# Substitutions in a minibinder against an amidohydrolase

The target is an amidohydrolase from *Paraburkholderia atlantica*.

Target sequence: MKCSRRWRPTGSKARASIWRRSVSRTSAARGVLTLLARRIGPLGWHVEIYAASQVIAALANEIGALDVPVVLDHFAMIQTSKGMAQRDLPPIVDLLRSGHAYIKLSAPYRISQGAPNYDYVRPLVRHLAEANPARIVCASDEPGENGPP

Starting binder: QKLKKKTDFMIIFLRGDKEPLKKLLQELRKELKEKEKKAKKEGDANIQIHMFRPDGHLFIIFEFKDQ

Predicted structure:
Amino acid sequence: MKCSRRWRPTGSKARASIWRRSVSRTSAARGVLTLLARRIGPLGWHVEIYAASQVIAALANEIGALDVPVVLDHFAMIQTSKGMAQRDLPPIVDLLRSGHAYIKLSAPYRISQGAPNYDYVRPLVRHLAEANPARIVCASDEPGENGPP
Amino acid sequence: QKLKKKTDFMIIFLRGDKEPLKKLLQELRKELKEKEKKAKKEGDANIQIHMFRPDGHLFIIFEFKDQ
Repeated sequence: MKCSRRWRPTGSKARASIWRRSVSRTSAARGVLTLLARRIGPLGWHVEIYAASQVIAALANEIGALDVPVVLDHFAMIQTSKGMAQRDLPPIVDLLRSGHAYIKLSAPYRISQGAPNYDYVRPLVRHLAEANPARIVCASDEPGENGPP
Repeated sequence: QKLKKKTDFMIIFLRGDKEPLKKLLQELRKELKEKEKKAKKEGDANIQIHMFRPDGHLFIIFEFKDQ
């Protein structure tokens, strides 16, 4: 299957207008992330992000370029109903594999049906842990409660 | 809830000691307002900044306009 390195998709069903809209909407977020990282780096603090998986995927390069630890809440909001081939997953896995980000395994009800066992979450957890087990954090739902180990 | 029904958003949390967080917010207020003005001028995202809370959190919420 051909890679979608070009601006326009090459045979995928992804539409260019959707991709362009997503990129445009995140430009202000890039500036704020960079500003915050510059100010908090000397303090030894980290950034914790709660956002839809498509927002995280669109900002993956900017998140990976930050000089501070980044924690992605709630499985990076990767929805299990979209399957393991969803287009948001590769850039998020790359953040984890490269060690740029931690993923907090909390609040499975935000990403999956199937309470109380959440069986569809297990393949996702396995996939994330296989990418980088040192960047997986099991924590409560509360923001900022648990930082990088 | 105040969040928009149809737009994506991102919430950034910072946690730290109360006084350094307060000082950080004071130092960042002008710069964040400038970035918000620039984003609105360029038609990108609305940036909303929630104020420092006594429990040591700073919340920054981005709403992404639907065009």

All structures here, and all gains, losses and ties in binding, are computed rather than measured.

## A39V

Binder A39, in helix 1, grazes target A28. Predicted outcome: essentially no change in affinity. The valine reaches target V23, but the pose shifts and binder D44 loses its hydrogen bond to target S27, a possibly even trade. The starting design remains the baseline.

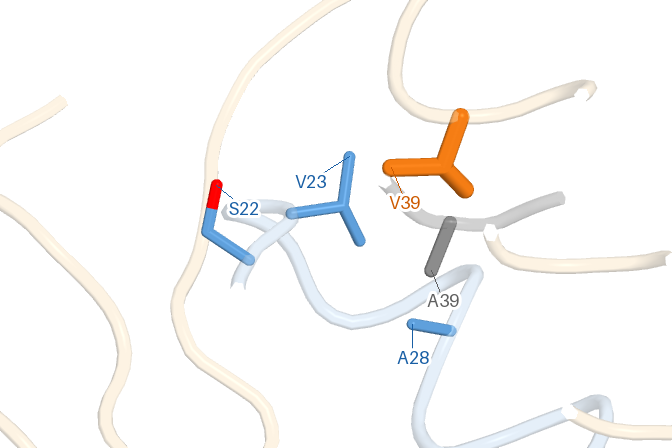
A39V near target S22, V23 and A28, with the old side chain gray, the new one orange and the target blue. Dashes in these pictures mark polar contacts in a single prediction; the text goes by what most predictions agree on, which may be fewer bonds.

## F64Y

Binder F64, in strand 3, rests against target R25, T26 and V55. The variant is predicted to bind about as well as the baseline. Tyrosine keeps only R25, while new contacts from binder F9 to target A51 and A52 may compensate. The baseline stands.

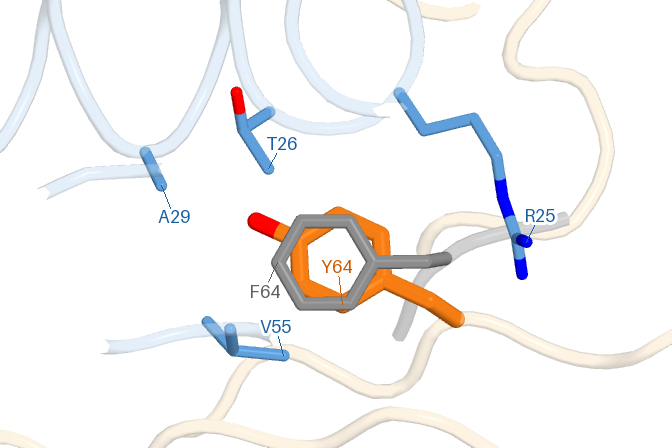
F64Y beside target R25, T26 and V55.

## F13G + F64I

Binder F13, in strand 1, pairs its backbone with target E48 and also touches Y50 and P143. Binder F64 meets target R25, T26 and V55. Together, the substitutions are expected to make the binder stick less tightly. The pose shifts, G13 hardly reaches E48, and I64 meets target W19. Flexible glycine may loosen the strand pairing, though neither change is isolated. Both are dropped.

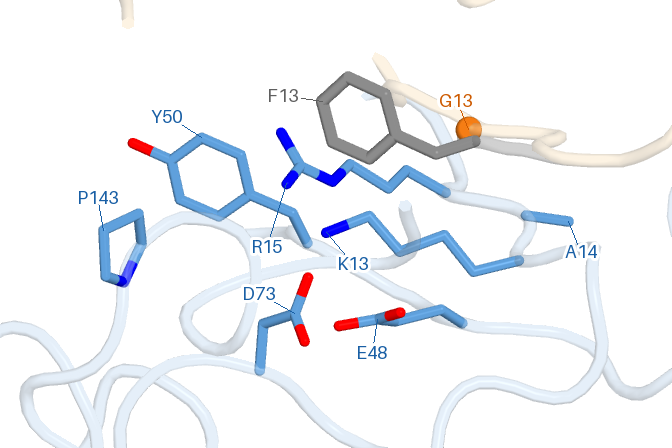
F13G near target E48, Y50 and P143.

## F62I

Binder F62, in strand 3, covers target A29 and V32. Computed for F62I: roughly unaltered binding. Isoleucine retains V32, so a smaller hydrophobic side chain seems sufficient. The baseline is unchanged.

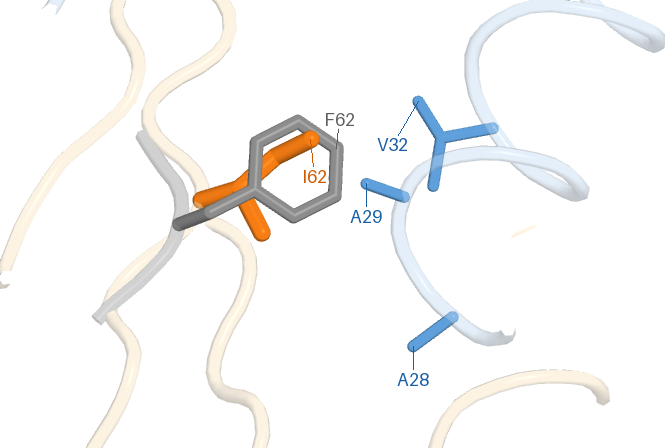
F62I beside target A28, A29 and V32.

## I12F + P20S

Binder I12, in strand 1, sits against target L33 and L36, and binder loop residue P20 against target W45. Swapping in both is predicted to leave a weaker binder. No reliable pose emerges, so the cause is uncertain: phenylalanine may crowd the leucines, or serine may relax the loop. Neither is kept.

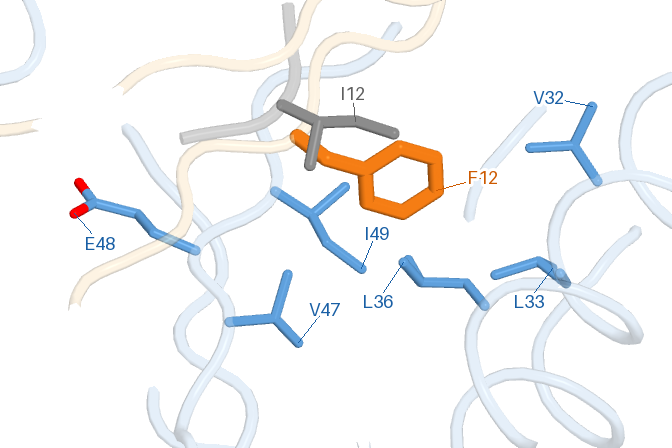
I12F near target L33 and L36.

## D8L

Binder D8, in strand 1, hydrogen-bonds to target Q54 and touches V55. Predicted outcome: a gain of affinity. Leucine contacts both residues without the hydrogen bond, probably suiting the nonpolar V55 better than a carboxylate that is costly to bury. This variant becomes the baseline.

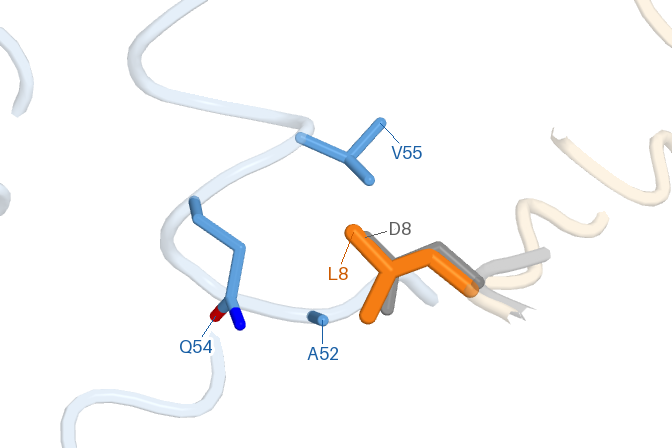
D8L beside target A52, Q54 and V55.

## F64E

Binder F64 now lies against target R25, A29 and V55. The variant is predicted to be less able to bind. Glutamate forms a salt bridge with R25, but it loses V55, as do binder L8 and M10. The ion pair apparently cannot offset that wider loss of hydrophobic contact. F64 stays.

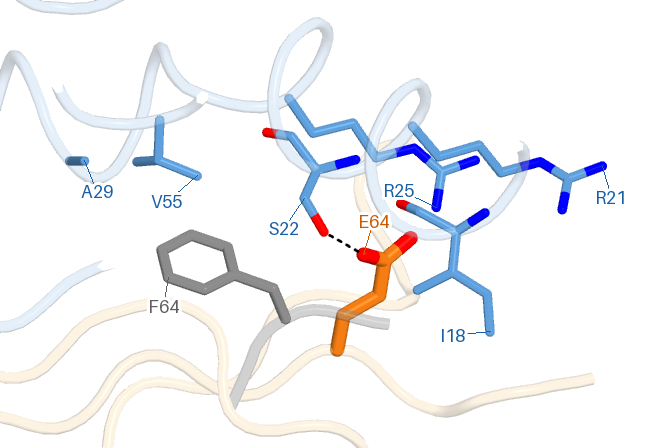
F64E near target R25, A29 and V55.

## M10L

Binder M10, in strand 1, nestles among target A29, I49, A51, V55 and L59. In the model, M10L makes the binder stick far less tightly. Leucine touches only A51, suggesting that this pocket needs methionine's reach and flexibility. M10 stays.

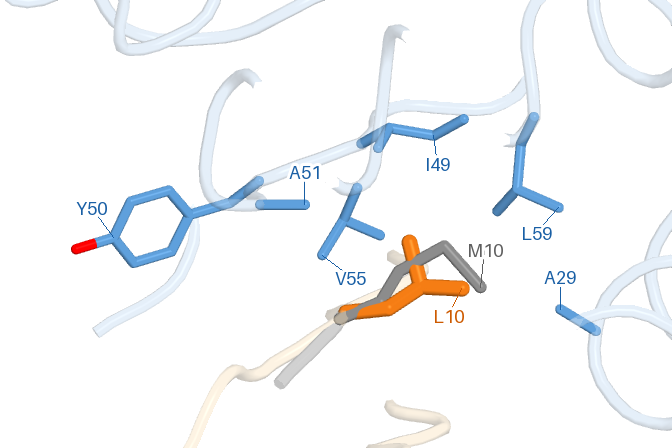
M10L among target A29, I49, A51, V55 and L59.

## D44I

Binder loop residue D44 touches target R25 and hydrogen-bonds to the backbone of A28. Computed for D44I: tighter binding. Isoleucine settles against target S24 and A28, while farther away binder R15 gains a backbone hydrogen bond with target H46. Nonpolar contact and longer strand pairing may both contribute. The baseline now carries D8L + D44I.

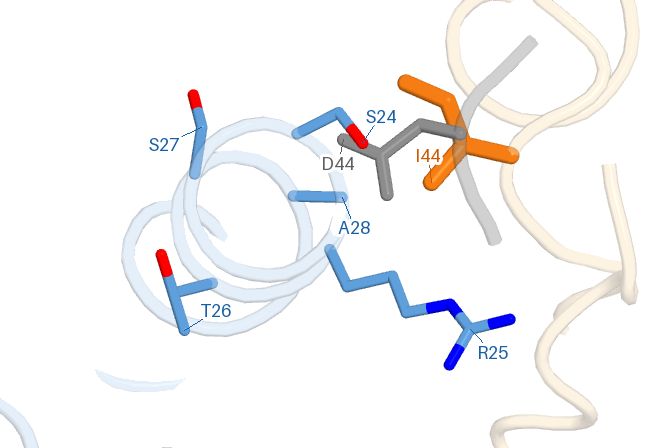
D44I beside target S24, R25 and A28.

## I11K + E27R

Binder I11, in strand 1, pairs its backbone with target Y50 and leans on that residue. Binder E27, in helix 1, forms a salt bridge with target R39. Swapping in both is predicted to leave a much weaker binder. K11 preserves the Y50 contacts, whereas R27 puts a positive charge beside R39. Repulsion is the likelier cause, though it is not tested alone. Both are dropped.

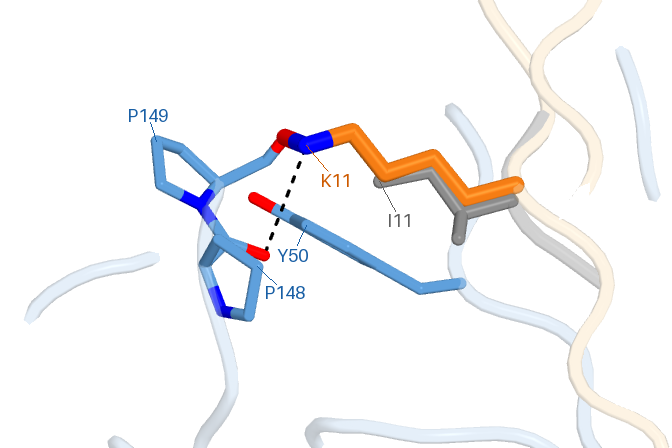
I11K near target Y50, P148 and P149.

## L32A

Binder L32, in helix 1, meets target L35 and L36. Predicted outcome: a large loss of affinity. The model finds no dependable pose, plausibly because alanine leaves a gap in the leucine cluster between the helices. L32 stays.

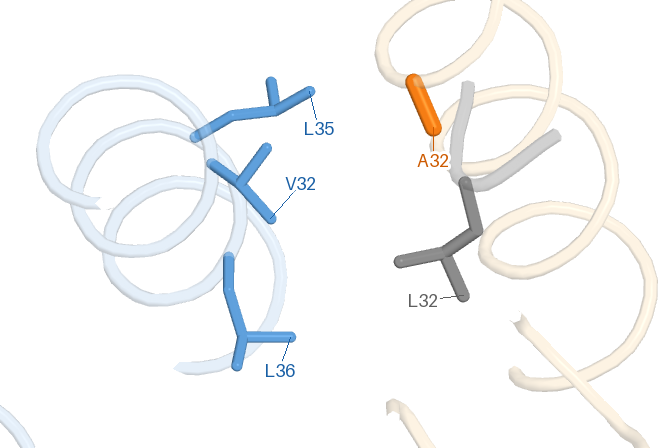
L32A facing target V32, L35 and L36.

## F64E

In the baseline carrying D44I, binder F64 still contacts target R25, A29 and V55. This time the variant is predicted to bind about equally well. Glutamate only brushes R25, but binder L8 and M10 keep V55, which may explain why the substitution is tolerated in this background. The baseline stands.

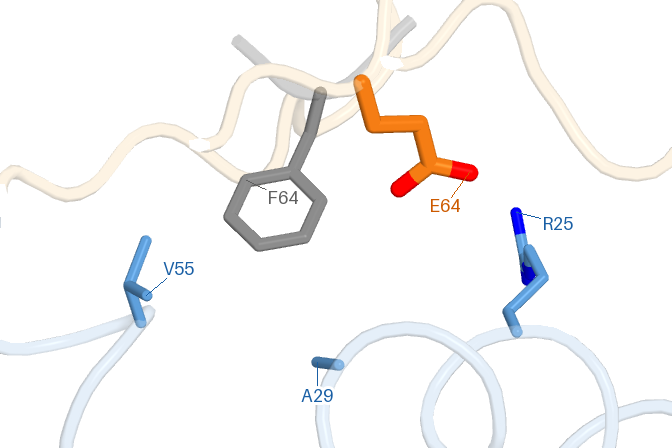
F64E beside target R25, A29 and V55.

## I11Q + F62I

Binder I11 pairs with and touches target Y50, and binder F62 covers target A28, A29 and V32. The pair is expected to make the binder stick more tightly. Q11 keeps the Y50 contacts, and I62 keeps A29 and V32. Binder L8 gains target W19, binder M10 gains target L33, and binder E31 forms a salt bridge with target R38, suggesting a better overall fit. F62I alone was neutral on the starting design, but the background differs, so neither substitution can take the credit. Both join the baseline.

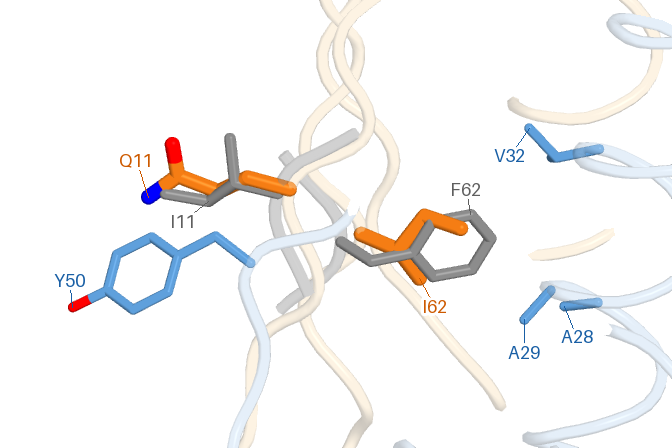
I11Q + F62I with target A28, A29, V32 and Y50.

## F13Y + F59W

Binder F13 pairs with and rests on target E48, while binder F59, in strand 3, makes no lasting target contact. Computed for the pair: much weaker binding. Y13 keeps only the backbone bond, and W59 stays off the target. Binder L8, M10 and I44 each lose some contact, so added bulk may disturb the binder's seating, but the individual effects are unresolved. Neither is kept.

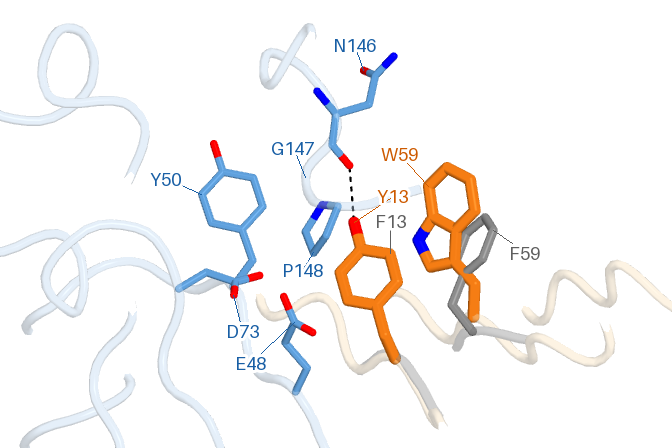
F13Y + F59W near target E48, Y50 and P148.

## I47V + E63R

Binder I47, in strand 2, skims target V32, and binder E63, in strand 3, has no persistent target contact. Swapping in both is predicted to leave a weaker binder. Their contacts are essentially unchanged and do not explain the result. The baseline stands.

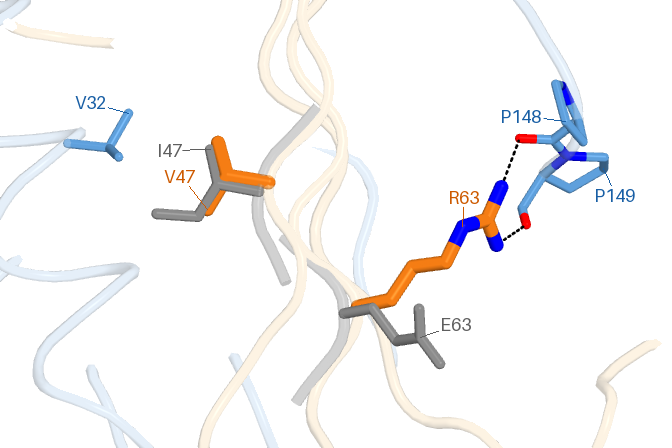
I47V + E63R with target V32, P148 and P149.

## P54K

Binder loop residue P54 does not consistently touch the target. Predicted outcome: a loss of affinity. Lysine just reaches target G144, while binder L8 loses target W19, Q54 and V55. Proline's rigidity may help position the binder. P54 stays.

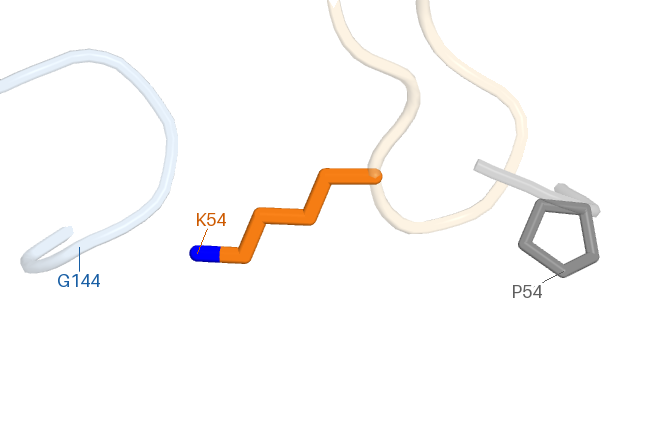
P54K near target G144, with the old binder laid onto the new pose.

## Final design

The best design carries D8L + I11Q + D44I + F62I. It is predicted to bind far better than the start, with a confidently modelled interface.

Final binder: QKLKKKTLFMQIFLRGDKEPLKKLLQELRKELKEKEKKAKKEGIANIQIHMFRPDGHLFIIIEFKDQ

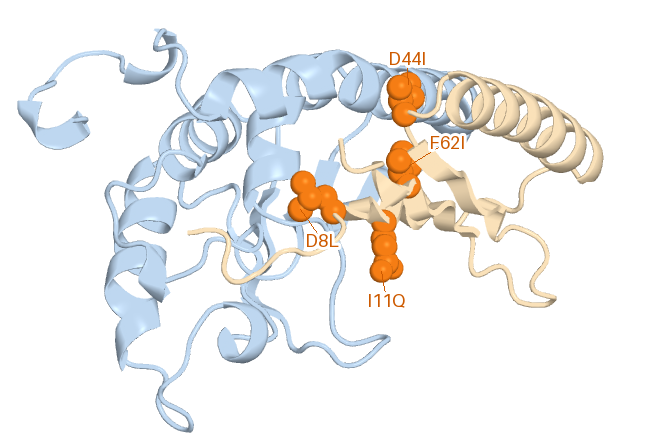
The final complex, with the target pale blue, the binder pale orange and the substituted side chains as orange spheres.

## What this target wants

The predictions favor a binder strand whose positions 11, 13 and 15 pair through their backbones with target Y50, E48 and H46. Position 11 accepts polar glutamine, and phenylalanine is the safest choice at 13. The intervening side chains are hydrophobic: flexible M10 fills the pocket around target I49, V55 and L59, while I12 and L14 meet target L36.

Aliphatic residues are favored over aspartate at binder 8, beside target V55, and at 44, beside target A28. On the binder helix, L28 and L32 cover target L35 and L36, and acidic E27 and E31 complement target R39, with E31 also reaching R38. Binder 62 takes isoleucine or phenylalanine, and no tested replacement improves on F64.

The predictions argue against leucine at binder 10, alanine at 32 and lysine in place of P54. Less certainly, because these changes come in pairs, they disfavor positive charge at 27, extra bulk at 12, and glycine or tyrosine at 13.